# Reshaping an antibody interface against a LuxR family regulator

Target, a LuxR family transcriptional regulator from Cryobacterium: MDVLTEREIEVLRSVAHGCSTAEIAAGLFISYAATKTHVRLLLTKLSARDRAQLVVLAFENSNVSPETPDARRHS

Starting antibody Fv: VH: QVKLQQSGAEFVKAGASVKLSCKTSGYSISDQDIHWVKQSPGQGLEWIGEIDNYEDIINYNQKFKGKATLTVDKSSSTAYMHLNSLTSEDSAVYYCTSQVNTTDSWGQGTTVTVSS VL: DIELTQSPLSLPVSLGDQASISCTSSQSLVDRDGNLFLHWYLQKPGQSPKLLIYTASNRESGVPDRFSGSGSGTDFTLKISRVEAADLGIYFCSQNMEDPLTFGGGTKLEIK

The predicted pose of the binder on its target:
């Protein structure tokens, strides 16, 4: 895994905890559009196909506790 | 690869409405963020709004609230944009675009021509 | 709304030349952590726009390394080191730091 910045780690943890884009934006005090840019950058940096794979990578790298809120899933 | 196929050109009279379609393939529409963009001669590119199909959220440019309505039919993998009360100022090329993971894909555009 | 101003409006070049396009934002497009929210698109004649550069300096997949982006704050530059015929068209900058998303007015890269 590439080295992540503090902001990238915060976004990854939020995604893994099941936070919506709006919740991440509010929690990090950034816009909805900027939040989607951060997710896109994480997908690129981690070579992940989608947000579900980001969650997997977060737990595999011990970035997140399993007691997090429900994650959104895509089919 | 995400592919976007837009509906054909529209030739309509002022005051009418039109519904444009944008069919996606190659990736689940539920994972796509679909944006709509207007390109007018001399006015360049204007963002109309988006549907975030993962979160089921719709955001509009305030300029287009009341003019444009964005919807999606996930079962047919098709996004739609309804434009009401058309005027000559609505004559433009309209694009749908999809952002999924790192991909930024654009449809071929739909030309709308409004006659008086 | 964040206004993006591009310069020049028209840029005539010979093939093999370097080209440089400027985009200036009415507000800073950098956040507290140094992240940049300025992107570049190319629209070739008769085609839809295509993303070239995201976050000021990162090339989209398949974009040749003769394209480079730079800048921060309010001032951004796109450079093409050796212009090829395939590079001709209209270049747009765009921002997604704030809604509504906005675009620059465009720079037409054309043959002298």

Antibody residues carry the prefix HC (heavy chain) or LC (light chain), and unprefixed residues are the target's. Numbering runs sequentially along each chain. All structures and binding effects were predicted by computation, not measured.

The site was largely helical, with basic R7, K36, R40, R49 and R51 alongside Y32, A33, A34 and L41. In the starting model, HC D33, HC E50 and HC D52 surrounded K36, while the light chain lay against A34, T37, H38 and L41.

## The CDR3 loops and HC CDR2

The first candidate, HC N101G + LC D99F, was predicted to improve affinity greatly. Glycine gave up the asparagine's packing against L43 and R49 and its hydrogen bond to the R49 backbone. Nearby, however, HC T102 gained contacts with L41 and T44, and HC D33 formed a salt bridge with R40. LC F99 covered Y32 and A33, where aspartate had only grazed A33. A more flexible loop and better nonpolar burial may both have helped. Both swaps were carried forward.

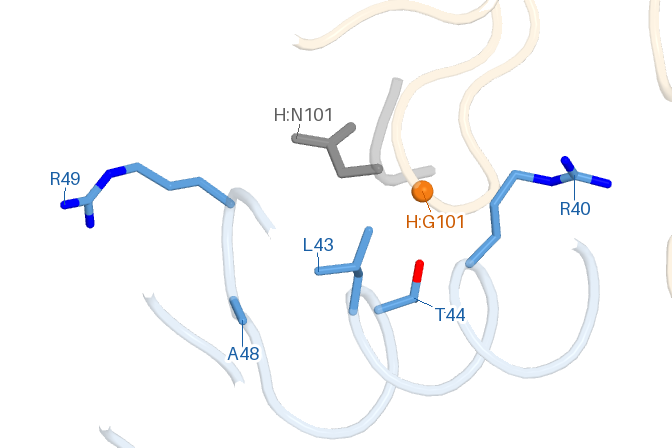
HC N101G beside R40, L43, T44 and R49, with the old side chain gray, the new one orange and target residues blue. The close-ups each come from a single predicted structure, whose polar contacts are dashed; some don't hold up in repeat predictions, and the text doesn't count them.

With HC N59W in place, predicted binding stayed about level with the best design so far. Tryptophan rested against Y32, which asparagine had scarcely reached, but the extra contact brought no evident benefit and the swap was dropped.

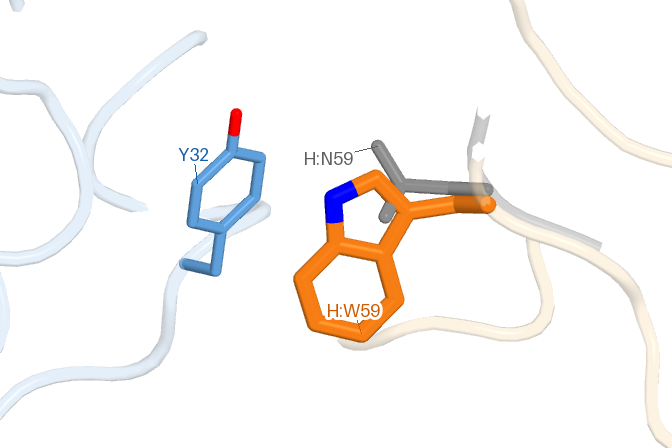
HC N59W beside Y32.

For the HC Y54L + HC E55Q variant, modelled binding deteriorated. Leucine still lay against R51. Glutamine kept the hydrogen bond to the T21 backbone but lost those to the T21 and Y32 side chains, and the salt bridge between HC D33 and R40 disappeared. Losing either the charge or the ring could have been responsible, and neither swap was kept.

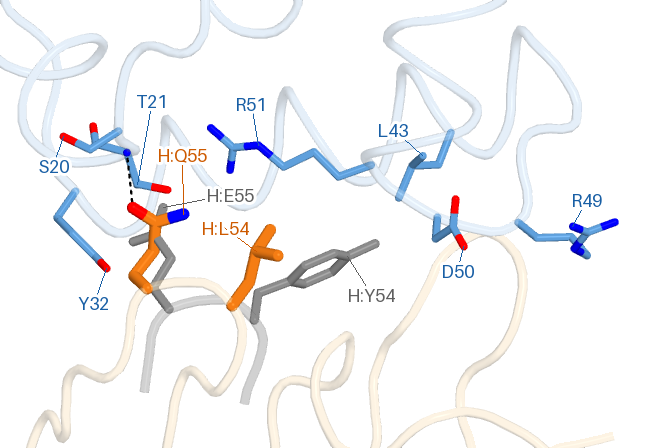
HC Y54L + HC E55Q with S20, T21, Y32 and R51.

LC N96D improved predicted affinity. Aspartate, nearly the same shape as asparagine, preserved the packing and hydrogen bonds at T37 and added a salt bridge with R40. Because the swap came alone, the inference is fairly direct: it supplied a complementary charge without disturbing an existing fit. It joined the best design so far.

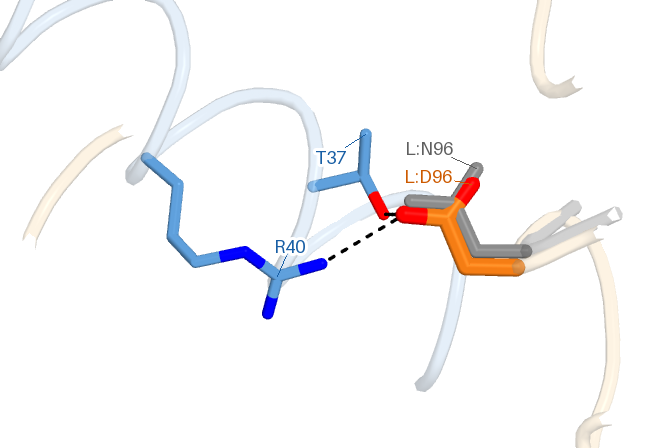
LC N96D with T37 and R40.

With HC G101S + LC M97F + LC F99D in place, computed binding fell. Serine added contact with L43 and a hydrogen bond to T44, but LC F97 lost the backbone hydrogen bond to A34, and LC D99 hardly reached Y32 and A33. HC D33 also lost its pairing with R40. Uncovering the nonpolar patch is a plausible cause, though the swaps were not separated. All were discarded.

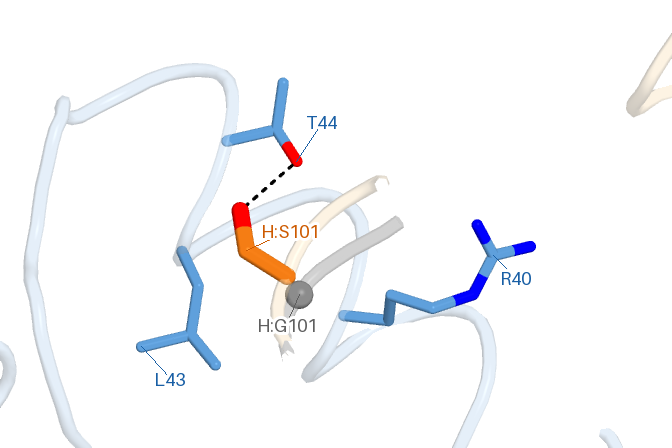
HC G101S with R40, L43 and T44.

## The heavy chain around D50, K36 and L41

For the HC D31N + HC T102V + LC M97L variant, predicted binding improved. HC D31 had sat near the like-charged D50, whereas neutral asparagine packed against it. Valine kept threonine's contacts with L41 and T44, apart from the side-chain hydrogen bond. LC L97 preserved the backbone hydrogen bonds to S31 and A34. Relief of repulsion and a more hydrophobic neighbor for L41 are both reasonable explanations, and the swaps went forward together.

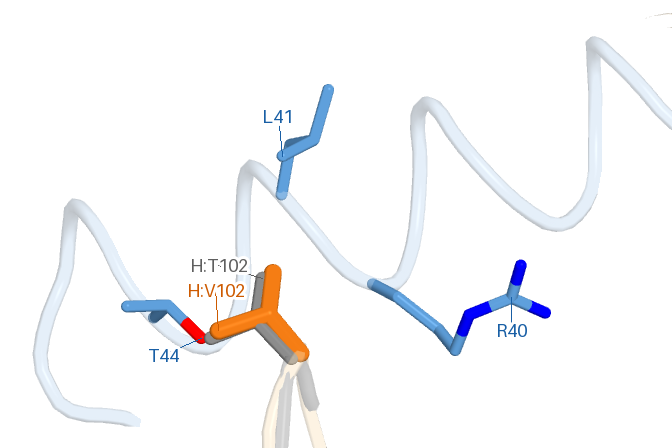
HC T102V with R40, L41 and T44.

HC D52Q weakened predicted affinity. Glutamine still touched K36 and gained a hydrogen bond to T21, but the salt bridge with K36 was gone. The lysine apparently favored a charged partner here, even with other acids nearby, so aspartate stayed.

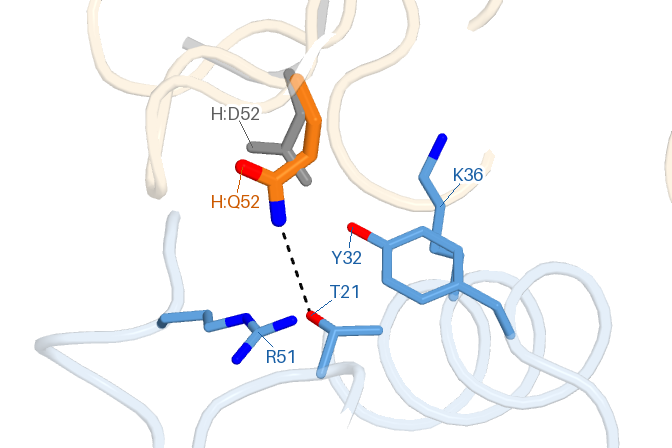
HC D52Q with T21, Y32, K36 and R51.

With HC V102Y + LC L97V in place, modelled binding fell. Tyrosine packed against R40 and L41 instead of L41 and T44, LC V97 kept the same backbone hydrogen bonds, and LC N35 lost contact with H38. The ring may have been too bulky, or the branched valine may have suited its loop poorly, but the contacts did not settle this. Neither swap was retained.

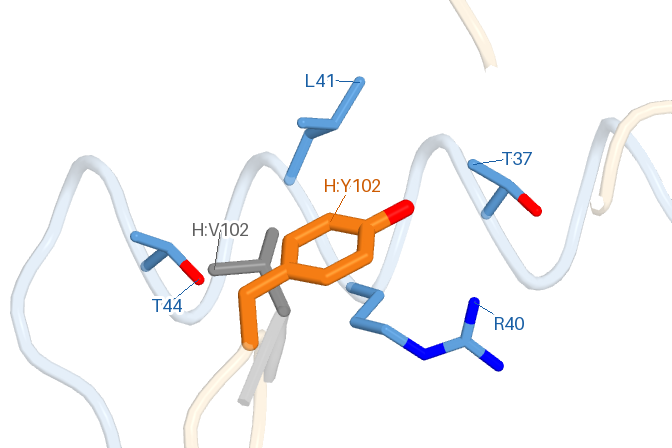
HC V102Y with T37, R40, L41 and T44.

## The flanks at R7 and R51

For the HC Y54W + LC D33W variant, binding was predicted to remain essentially unchanged. HC W54 touched A52 as well as R51. LC W33 traded the salt bridge with R7 for broader packing across R7, L28, I30 and H38. The added surface may simply have offset the lost charge pair, and the best design so far stood.

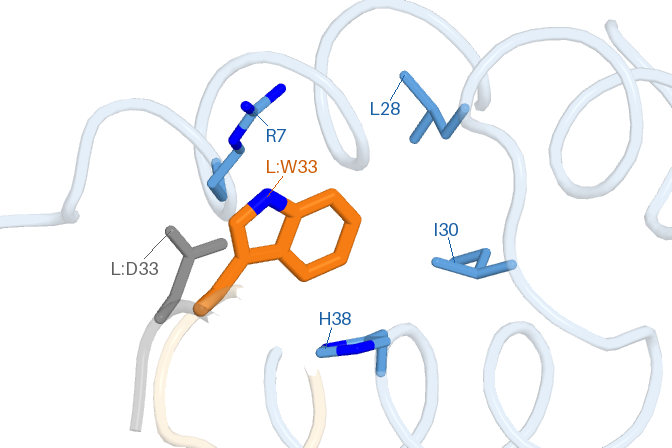
LC D33W with R7, L28, I30 and H38.

HC E55D + LC E98Q weakened computed affinity. The shorter aspartate still hydrogen-bonded to T21 and added a bond to Y32, but lost the contact with S20 and the salt bridge that glutamate made to R51 in the best design so far. LC position 98 only skimmed S31 and A33 with either residue. That suggests lost reach at HC position 55 as the likelier cause. Both swaps were dropped.

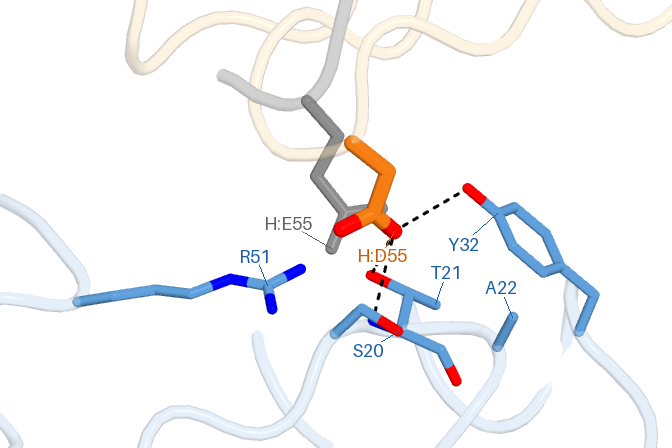
HC E55D with S20, T21, Y32 and R51.

With LC D31E in place, predicted binding stayed about level. The residue exchanged a hydrogen bond to H38 for a salt bridge with R7, while LC D33 lost its own bridge to that arginine. R7 had in effect changed partners, and this candidate was not adopted.

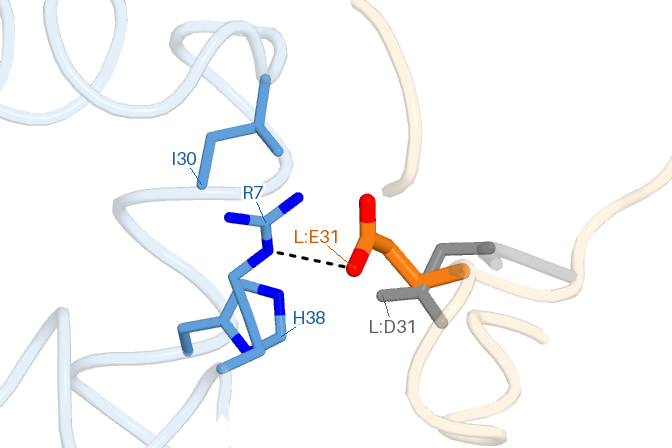
LC D31E with R7, I30 and H38.

For the LC D31E + LC N35T variant, modelled binding improved. LC E31 again took over the bridge to R7, but now also held the hydrogen bond to H38 and packed against I30 and H38. Threonine touched H38 as asparagine had, and LC Y54 gained contact with L41. Since glutamate alone had changed little, threonine made the difference in this pairing, perhaps by letting the longer acid settle. It was never tried alone, and both swaps were kept.

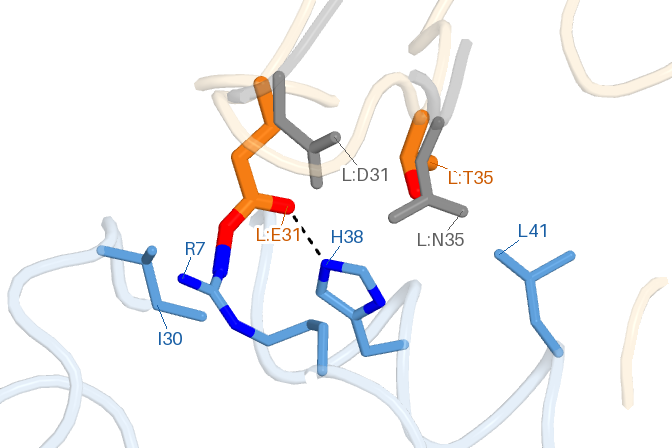
LC D31E + LC N35T with R7, I30, H38 and L41.

## The CDR1 loops and their neighbors

HC D33N + HC Y54F + LC D33M weakened predicted affinity. Neutralizing HC D33 removed its salt bridges with K36 and R40, and HC F54 made little contact with R51. LC M33 lay against R7 as aspartate had, while LC E31 lost touch with I30. The missing salt bridges are the most plausible cause, although no candidate isolated that swap. The set was discarded.

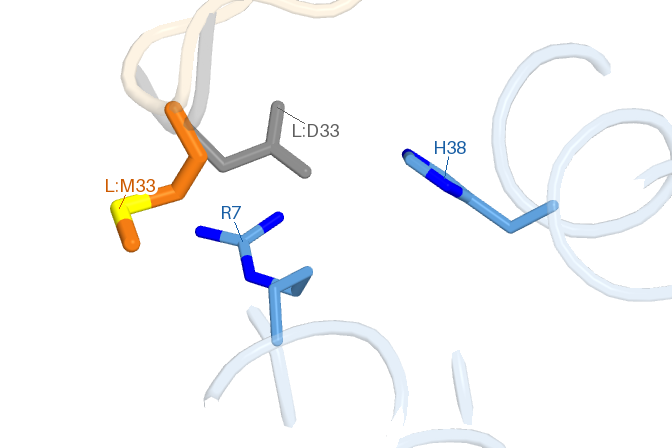
LC D33M with R7 and H38.

With HC Y27W + HC N59E in place, computed binding stayed about level. Tryptophan kept the packing against R49 but lost tyrosine's hydrogen bond to its backbone. HC E59, like the asparagine before it, only brushed Y32. Neither swap was carried forward.

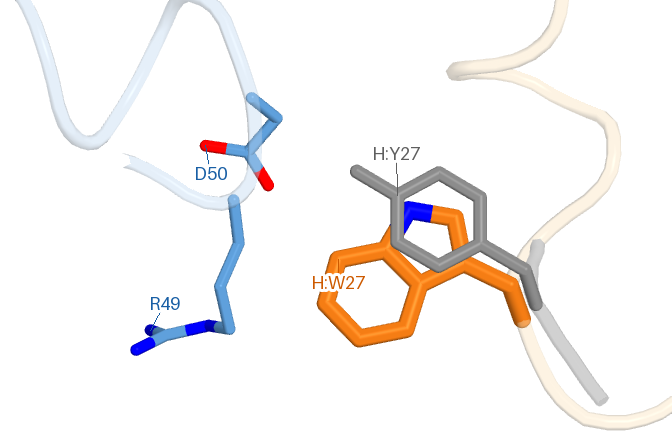
HC Y27W with R49 and D50.

For the HC S28D variant, predicted binding remained much the same. Neither residue made a lasting contact with the target, so the added charge apparently had no partner. Serine stayed.

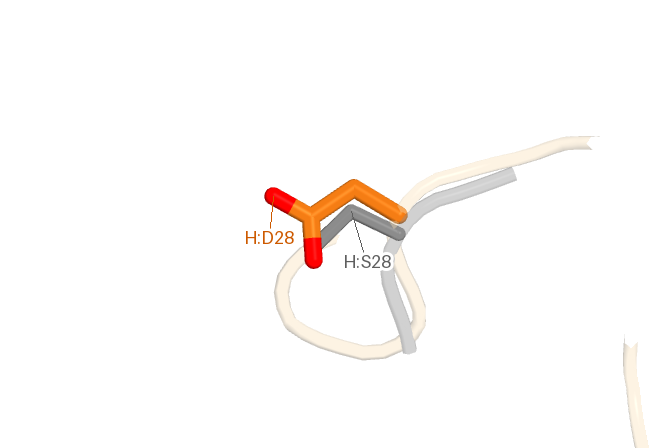
HC S28D, with no target residue close enough to be drawn.

## The assembled interface

The best design overall combined HC D31N + HC N101G + HC T102V with LC D31E + LC N35T + LC N96D + LC M97L + LC D99F. It was predicted to bind far better than the starting antibody, and its interface was modelled with confidence.

Its sequence: VH: QVKLQQSGAEFVKAGASVKLSCKTSGYSISNQDIHWVKQSPGQGLEWIGEIDNYEDIINYNQKFKGKATLTVDKSSSTAYMHLNSLTSEDSAVYYCTSQVGVTDSWGQGTTVTVSS VL: DIELTQSPLSLPVSLGDQASISCTSSQSLVERDGTLFLHWYLQKPGQSPKLLIYTASNRESGVPDRFSGSGSGTDFTLKISRVEAADLGIYFCSQDLEFPLTFGGGTKLEIK

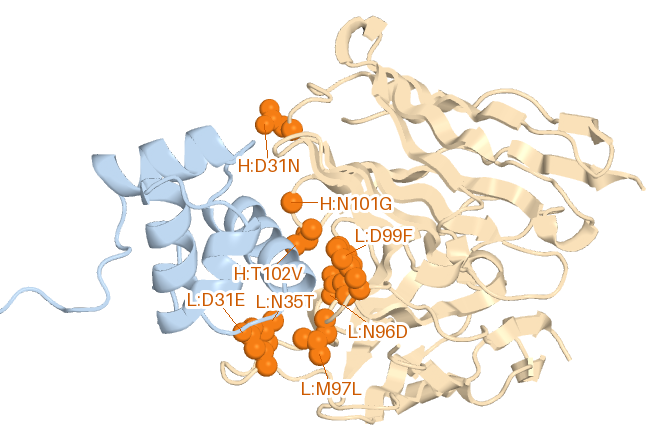
The whole final complex, with the target pale blue, the antibody pale orange and side chains that differ from the start as orange spheres.

The predictions favored acids placed within reach of the target's basic residues: HC D33, HC E50 and HC D52 at K36, HC D33 and LC D96 at R40, and the longer HC E55 at R51. LC E31 at R7 was favored when accompanied by LC T35 beside H38.

Around these charges, the preferred designs had an aromatic LC F99 over Y32 and A33, a compact HC V102 against L41 and T44, glycine at HC position 101, and neutral HC N31 beside D50. LC L97 held S31 and A34 through its backbone. These residues all arrived in combinations, so their individual shares remain uncertain.

The predictions argued against neutralizing HC D52, and against combinations that neutralized HC D33, neutralized or shortened HC E55, put aspartate back at LC position 99, or placed a large ring at HC position 102. Extra bulk at the rim and charges without a partner brought no predicted gain.